# An antibody Fv against a putative actinomycete transcriptional regulator

The starting design was an antibody Fv seated across two helical stretches, and the loop between them, of a putative transcriptional regulator from Actinomycetes. Every structure and every effect on binding described here was computed rather than measured.

Target: MLIGELATRTGVSARLLRYYESQGLLRVRRDINGYRVYDEDAVTRVRQIKALLGAGLSTEQIRVVLPCASGENPRLDLCPELRELLEGQLRAVDDRIEQLRRNRLALEGLAGEVRV

Starting design: VH: QVQLVQSGAEVKKPGASVKVSCKASGYTFTWSSIHWVRQAPGQGLEWMGRIFLLTDKPKYAPRLQDRVTMTRDTSTSTVYMELSSLRSEDTAVYYCARSGIDDNNSYNYFDYWGQGTTVTVSS VL: DVVMTQSPLSLPVTLGQPASISCKSSQSLDSKYNNYSLNWFQQRPGQSPRRLIYKISNRDSGVPDRFSGSGSGTDFTLKISRVEAEDVGVYYCMQLRQEPYTFGQGTRLEIK

In silico complex, binder last:
């Protein structure tokens, strides 16, 4: 398939797909006319890249660990290194939630004093 | 190409500590894990743990976790393994080994090994 | 921990004859999606281990085609179709399904 079809099937813009290629995340072949050609496995890989970026991993982190993951669908069998990265991101998110919760409690205290 | 070069042999007394180095070259250092594997004389191989060099986070085998520490120095592309409270049973050859991506974006487990470091613990 | 059991532990073989080494795991090494979970290593006398087979059945670069790996679940086999003098050493299977990673006890291959 060409880049336009891949973009449609994955919901990732052609510009972003070229960016994935430039970062070493997406292998691409070119036909005799120089157009990018993708196989069916590219759909799964782009969805995996999108999910990991959405989880807060950098393109470098994804490049290093995505090849150790198993699976052809959006769910990955986690190698220990990928699991460690995801757990780290989860801890960072939990820390931010706790900070926001403390901020909210402080505001509730101030707002309660003003009402009364 | 890819090389892992370890520090020289060590002789230690029980209760001491030992720190073995493993210098990596020929690839992007942080795009890998370094594992440590030991082999007592005439015995098999025991995985001790690894350090993921992108995150600087170690993971240790449960049997050793209270005594082993793994660290990195990115400026010298070197990993260190320190084993404390040495016993005669810790007499072994200690190997470092690499896992990481290759030029084909495939993840390889234990594809390159250091030459080994003999540690002798004797009273 | 996943226990890896190799048999035989000692394997004397006549030059040119086949050899077969069994490796059994205490738990299934099957992954839903792939077969990353088992490697074979060769350790020649006085040397570091060398990876021979990765992902159960793939030969590493520079490994002769007389070496082959097979298996699934809990049962894995390394075969050498024609043993040569350079094949002397100890062979280890290693599970990579979960940490802590574990090796079989080793199989010492010797020429009769």
């Amino acid at each position: 398939m060409l880049i336009g079809e891949l973009a449609t099937r994955t919901g990732v813009s052609a510009r972003l797909l070229r960016y994935y290629e430039s970062q070493g995340l997406l292998r691409v072949r070119r036909d005799i006319n120089g157009y990018r050609v993708y196989d069916e496995d590219a759909v799964t890989r782009v969805r995996q890249i999108k999910a990991l970026l959405g989880a807060g991993l950098s393109t470098e982190q994804i490049r290093v660990v995505l090849p150790c993951a198993s699976g052809e669908n959006p769910r990955l069998d986690l190698c220990p290194e990928l699991r460690e990265l995801l757990e780290g991101q989860l801890r960072a998110v939990d820390d931010r939630i706790e900070q926001l919760r403390r901020n909210r409690l402080a505001l509730e205290g101030l707002a309660g004093e003003v009402r009364v | 190409q890819v090389q892992l070069v370890q520090s020289g042999a060590e002789v230690k007394k029980p209760g001491a500590s030992v720190k073995v180095s493993c210098k990596a070259s020929g690839y992007t250092f942080t795009w890998s894990s370094i594992h440590w594997v030991r082999q007592a004389p005439g015995q098999g191989l025991e995985w001790m743990g690894r350090i993921f060099l992108l995150t600087d986070k170690p993971k240790y085998a449960p049997r050793l976790q209270d005594r082993v520490t793994m660290t990195r120095d990115t400026s010298t592309s070197t990993v260190y393994m320190e084993l404390s409270s040495l016993r005669s049973e810790d007499t072994a050859v200690y190997y470092c080994a690499r896992s990481g991506i290759d030029d084909n974006n495939s993840y390889n487990y234990f594809d390159y090994w250091g030459q080994g470091t003999t540690v002798t613990v004797s009273s | 921990d996943v226990v890896m059991t190799q048999s035989p532990l000692s394997l004397p073989v006549t030059l040119g004859q086949p050899a077969s080494i069994s490796c059994k795991s205490s738990q299934s090494l099957d992954s839903k999606y792939n077969n990353y979970s088992l490697n074979w290593f060769q350790q020649r006398p006085g040397q570091s281990p060398r990876r021979l087979i990765y992902k159960i059945s793939n030969r590493d670069s520079g490994v002769p085609d007389r070496f082959s790996g097979s298996g699934s679940g809990t049962d894995f086999t390394l075969k050498i179709s024609r043993v040569e003098a350079e094949d002397v050493g100890v062979y280890y299977c290693m599970q990579l399904r979960q940490e802590p990673y574990t090796f079989g006890q080793g199989t010492r291959l010797e020429i009769k």

Numbering runs sequentially along each chain. HC and LC mark the antibody's heavy and light chains, and unprefixed residues belong to the target.

The heavy chain covered the helices. HC W31, HC F52, HC L54 and HC I101 gathered around V64, HC Y107 lay against P67 and C68 while hydrogen-bonding to E81, and HC R50 formed a salt bridge with E84. The light chain met mainly the loop, around S70 and D77.

## 1. LC Y101W

When LC Y101W was introduced into the starting design, predicted binding improved. The tyrosine in CDR-L3 had only grazed P80, whereas tryptophan packed against it, probably because the broader ring could reach the proline. Nearby, HC Y109 replaced HC S33 as a hydrogen-bond partner of E81, and LC N34 shifted toward D77. This variant became the working design.

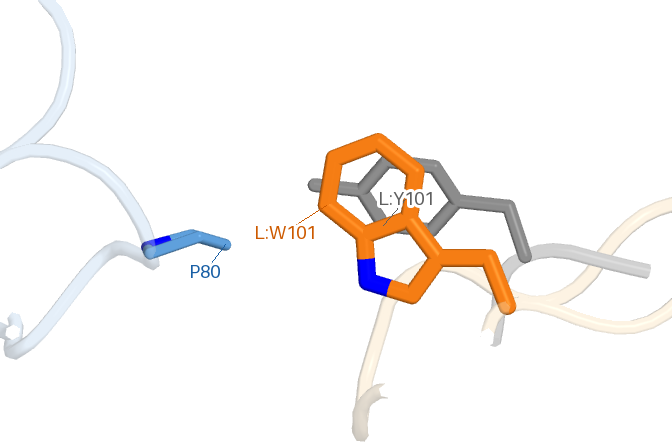
LC Y101W beside P80, with the old side chain gray, the new one orange and target residues blue. Each close-up shows one of several predicted models, with close polar atoms joined by dashes; a bond that most other predictions lack is treated as absent in the text.

## 2. HC Y107E

The HC Y107E variant showed a large loss of predicted binding relative to the working design. This CDR-H3 tyrosine had rested on P67, C68 and E81 and hydrogen-bonded to E81. The variant could not be placed reliably, but glutamate would be expected to sacrifice the ring packing and repel E81.

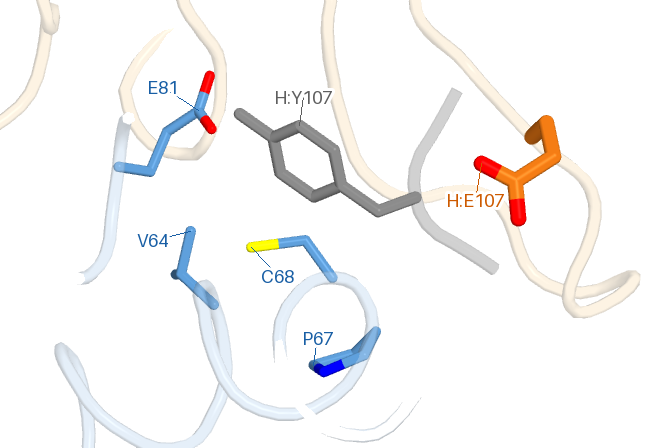
HC Y107E overlaid on the earlier pose, with V64, P67, C68 and E81.

## 3. HC Y107H

HC Y107H was predicted to render the antibody a far weaker binder than the working design, and its pose was uncertain. Histidine is aromatic but shorter than tyrosine, so it may have been unable to cover P67 and C68 while also reaching E81.

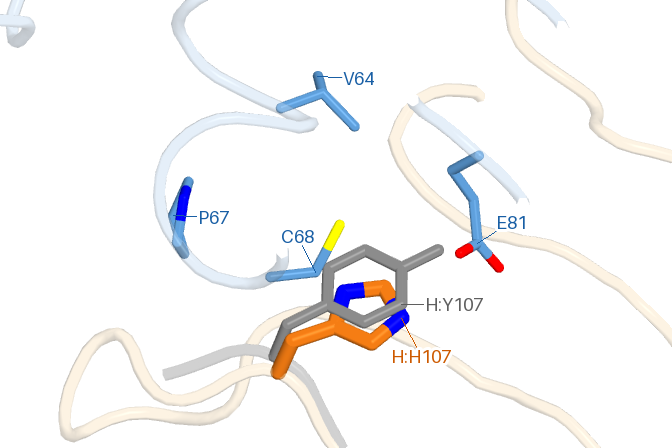
HC Y107H overlaid on the earlier pose, with V64, P67, C68 and E81.

## 4. HC I101Y and LC Y36R

The double mutant HC I101Y with LC Y36R was classed as strongly affinity-reducing in the prediction. The CDR-H3 isoleucine had packed against V64 and P67, while the CDR-L1 tyrosine had touched C68 and hydrogen-bonded to the P67 backbone. No dependable pose emerged, and this variant could not separate the effects of added bulk and added charge.

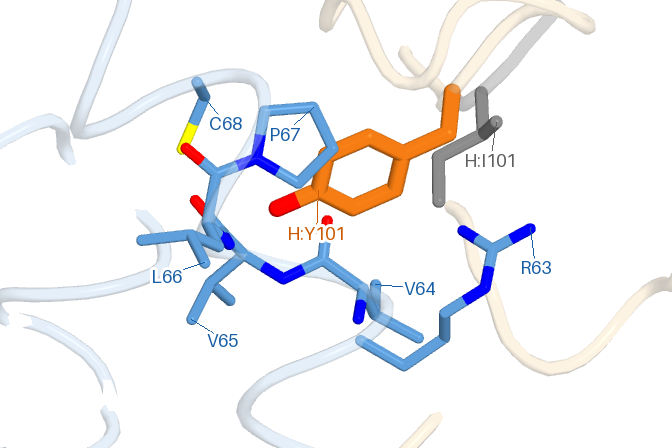
HC I101Y overlaid on the earlier pose, with target residues R63 through C68.

## 5. HC R50A and HC I101P

Grafting HC R50A and HC I101P onto the working design greatly loosened its predicted grip, leaving no trustworthy pose. Alanine could not preserve the salt bridge from CDR-H2 to E84, and proline might have bent CDR-H3 away from V64 and P67. Either or both could have been responsible.

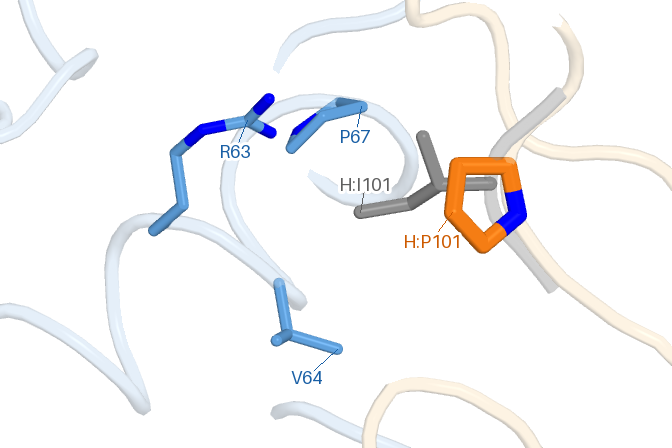
HC I101P overlaid on the earlier pose, with R63, V64 and P67.

## 6. HC I101Y

When HC I101Y was introduced alone, predicted binding weakened sharply and the pose was unresolved. The space over V64 and P67 presumably suited a compact aliphatic group better than a long aromatic one. This mutation was thus sufficient to account for the loss in variant 4.

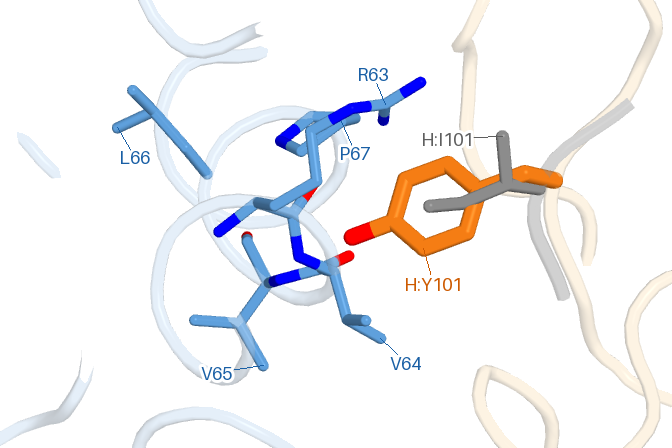
HC I101Y overlaid on the earlier pose, with target residues R63 through P67.

## 7. LC Y33R

For LC Y33R, computed binding was roughly on a par with the working design. The CDR-L1 tyrosine had lain against R75 and D77. Arginine instead made a backbone-to-backbone hydrogen bond with L78, which needs no particular side chain, while LC N34 lost its packing on D77. These changes may have offset one another, and the tyrosine was retained.

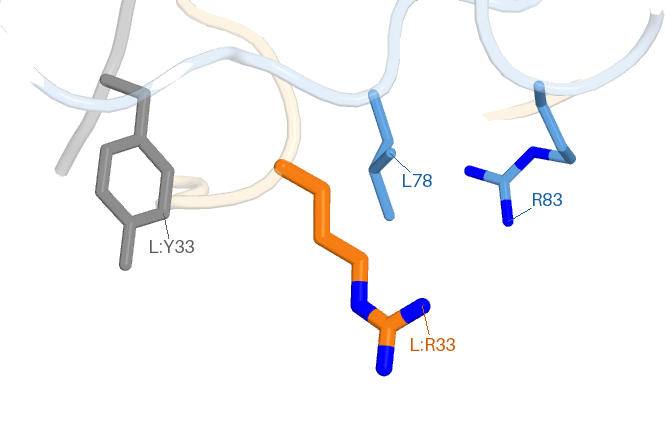
LC Y33R with L78 and R83, the earlier binder overlaid on the new pose.

## 8. HC N104Y

HC N104Y made the antibody a weaker predicted binder than the working design. Neither residue at this CDR-H3 position held a steady contact with the target, so direct contacts did not explain the result. Elsewhere, LC N34 let go of D77 and HC K57 approached the like-charged R91, suggesting an indirect effect.

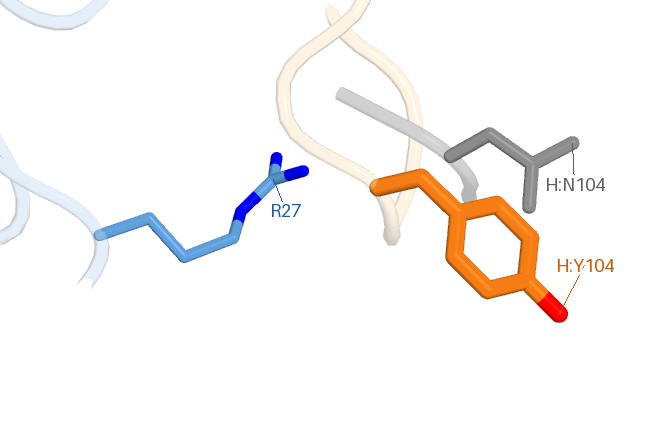
HC N104Y shown with target R27.

## 9. HC I101L

The HC I101L mutant was computed to be strongly affinity-reducing, with no reliable placement on the target. Leucine matches isoleucine in size but branches one carbon farther from the backbone. The fit against V64 and P67, or the conformation of CDR-H3, therefore seemed to depend on shape as well as hydrophobicity.

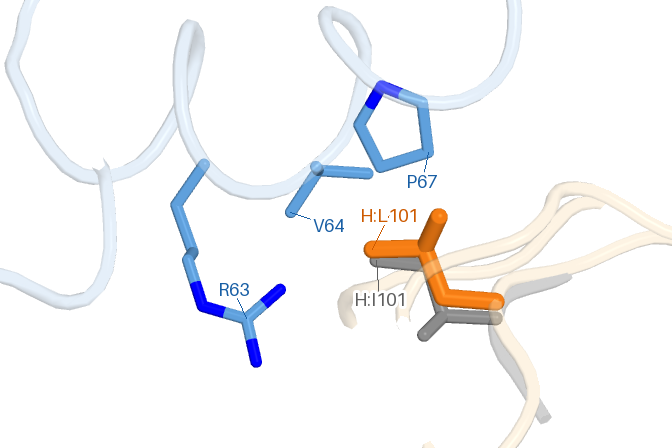
HC I101L overlaid on the earlier pose, with R63, V64 and P67.

## 10. HC Y109I and LC N34H

Adding HC Y109I and LC N34H greatly weakened the working design's modelled hold. HC Y109 in CDR-H3 had packed and hydrogen-bonded with E81, as LC N34 in CDR-L1 had with D77. Isoleucine has no side-chain donor, and histidine presents its donors differently from asparagine. With the pose undetermined and the mutations paired, neither could be singled out.

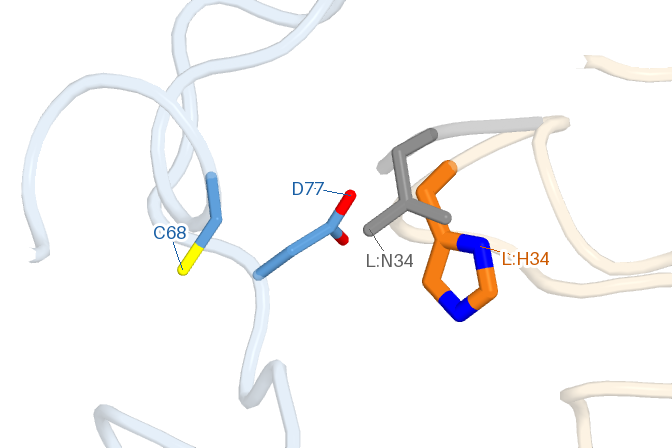
LC N34H overlaid on the earlier pose, with C68 and D77.

## 11. HC F52N and LC Y33T

When HC F52N and LC Y33T were introduced together, predicted binding fell steeply and no clear pose remained. HC F52 in CDR-H2 had spanned both helices, touching V64, V65, E81, E84 and L85, and LC Y33 had covered R75 and D77. Small polar replacements probably surrendered much of this packing, although their separate costs were unknown.

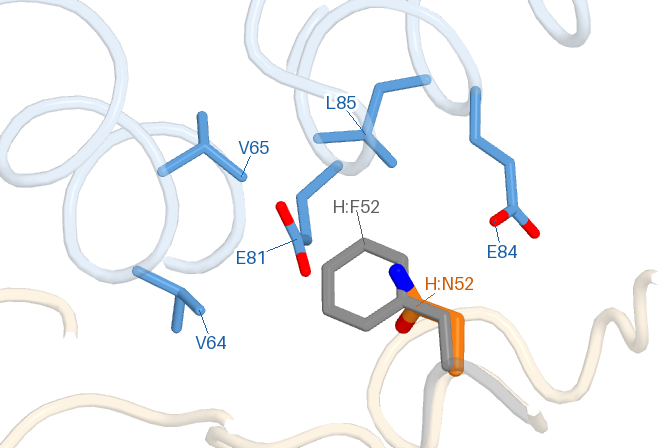
HC F52N overlaid on the earlier pose, with V64, V65, E81, E84 and L85.

## 12. LC S31F

The LC S31F variant gave a large computed loss of binding against the working design. The CDR-L1 serine had only brushed D77. No convincing pose was obtained, but a bulky nonpolar ring might have crowded the loop or shielded that carboxylate from water.

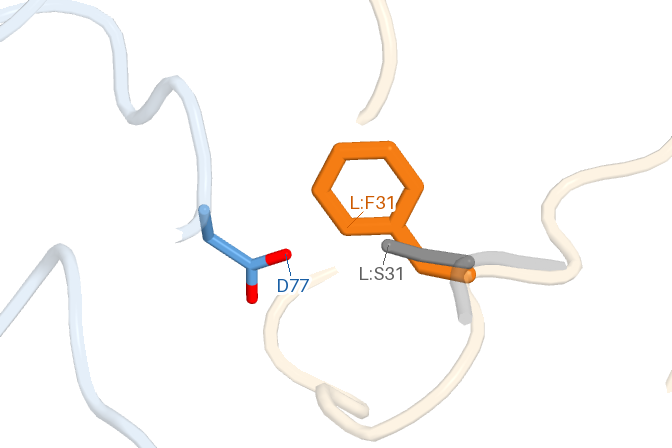
LC S31F overlaid on the earlier pose, with D77.

## 13. LC K32E and LC Y36R

Together, LC K32E and LC Y36R were predicted to make the antibody a stronger binder than the working design. In CDR-L1, position 32 exchanged a backbone hydrogen bond to N73 for a salt bridge with R75. LC R36 gave up the tyrosine's contacts with P67 and C68, paired with D77 and packed against C79 and P80. LC N34 released D77, and LC N35 gained a hydrogen bond to the S70 backbone.

Matching both loop charges plausibly explained the gain, though neither mutation was tested alone. Both were carried into the working design.

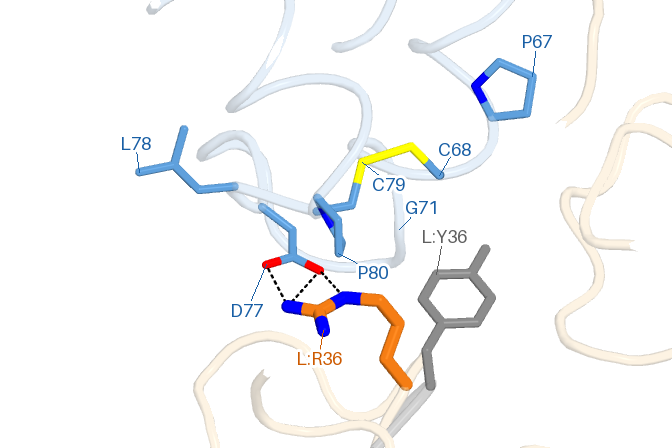
LC Y36R with P67, C68, D77, C79 and P80.

## 14. HC Y107R

The prediction classed HC Y107R as affinity-reducing. Arginine formed a salt bridge with E81 and a hydrogen bond to the V64 backbone, but the tyrosine's packing on P67 and C68 disappeared, as did the contacts of HC F52 with V65 and HC N105 with R63. The new polar bonds apparently did not repay these losses.

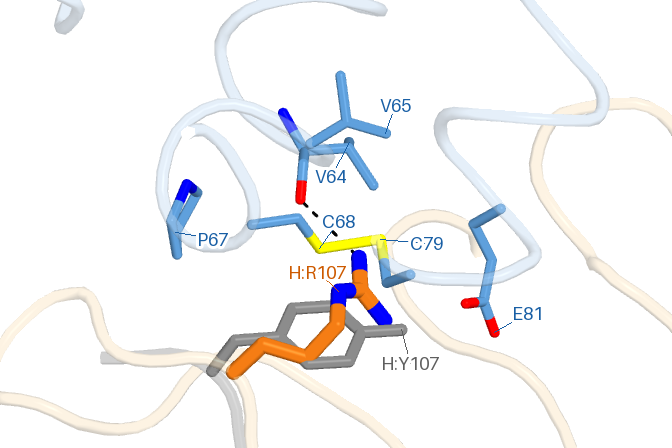
HC Y107R with V64, P67, C68 and E81.

## 15. HC I101L and LC E32R

Grafting HC I101L and LC E32R onto the working design severely loosened its predicted grip and left the pose in doubt. Leucine over V64 and P67 had already been costly in variant 9. The charge reversal would also replace the salt bridge to R75 with likely repulsion, but its share was not isolated.

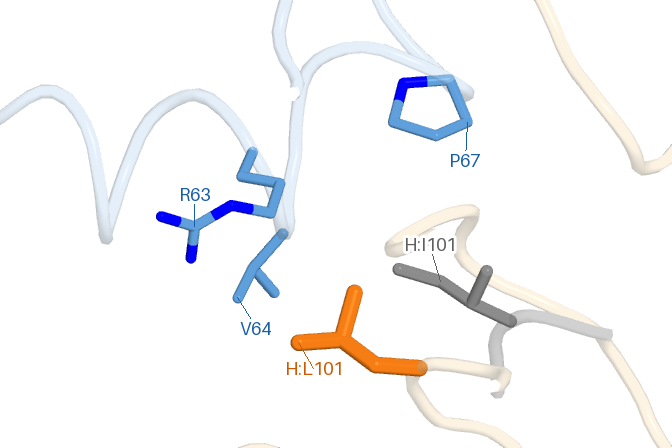
HC I101L with R63, V64 and P67.

## 16. HC T55I

When HC T55I was introduced, predicted binding improved. The CDR-H2 threonine had rested on E84 alone in the working design, whereas isoleucine also reached L85, and HC R50 gained packing on E84. Replacing the hydroxyl with an ethyl group probably extended the hydrophobic contact while preserving the branched shape. The mutation joined the working design.

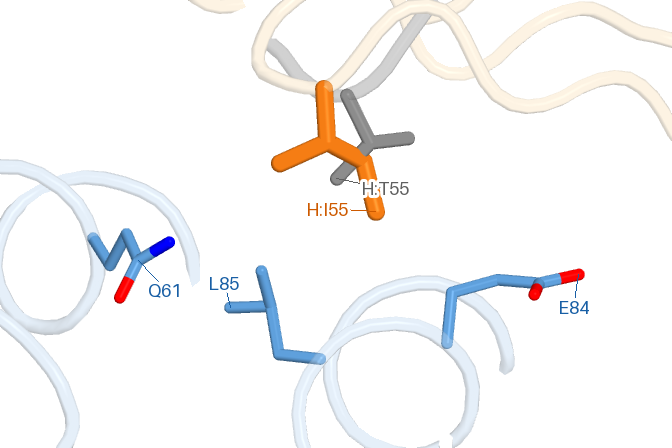
HC T55I with Q61, E84 and L85.

## 17. HC I55Y

For HC I55Y, the result was a large loss of predicted binding relative to the working design. Tyrosine still touched E84 and L85, so its own contacts did not explain the drop. HC R50 lost its packing on E84 and LC E32 its salt bridge with R75, suggesting that the larger ring disturbed the antibody's seating.

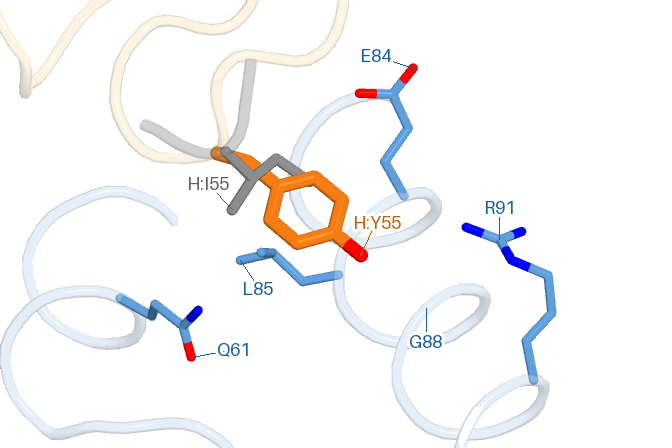
HC I55Y with Q61, E84, L85, G88 and R91.

## The final design and the target's preferences

Variant 16 was the best overall, with far better predicted binding than the start and a confidently modelled interface. It carried HC T55I, LC K32E, LC Y36R and LC Y101W.

Final design: VH: QVQLVQSGAEVKKPGASVKVSCKASGYTFTWSSIHWVRQAPGQGLEWMGRIFLLIDKPKYAPRLQDRVTMTRDTSTSTVYMELSSLRSEDTAVYYCARSGIDDNNSYNYFDYWGQGTTVTVSS VL: DVVMTQSPLSLPVTLGQPASISCKSSQSLDSEYNNRSLNWFQQRPGQSPRRLIYKISNRDSGVPDRFSGSGSGTDFTLKISRVEAEDVGVYYCMQLRQEPWTFGQGTRLEIK

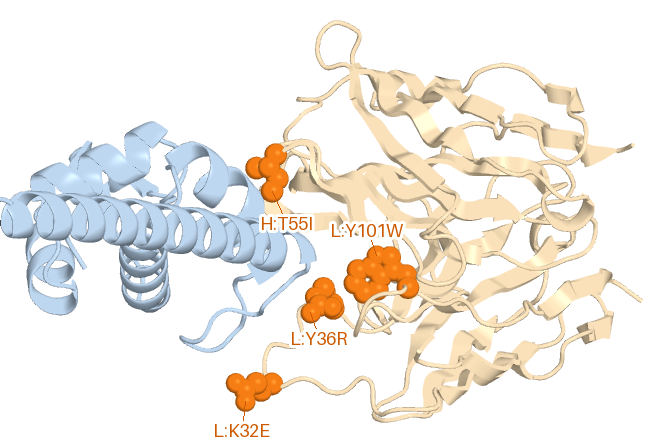
The final complex, with the target pale blue, the binder pale orange and side chains that differ from the start as orange spheres.

On the helices, the predictions favored closely fitted side chains: isoleucine at HC 101 over V64 and P67, isoleucine at HC 55 against L85, and tryptophan at LC 101 on P80. At HC 107 they favored tyrosine, which combined ring packing with a hydrogen bond to E81. HC F52 across the helices and HC R50 opposite E84 also appeared worth keeping, although each was changed only in a pair.

On the loop, the predictions favored complementary charges, introduced together as an acid at LC 32 for R75 and an arginine at LC 36 for D77. LC 33 accepted tyrosine or arginine. They disfavored large rings at HC 55, HC 101, HC 104 and LC 31, and even the conservative change to leucine at HC 101.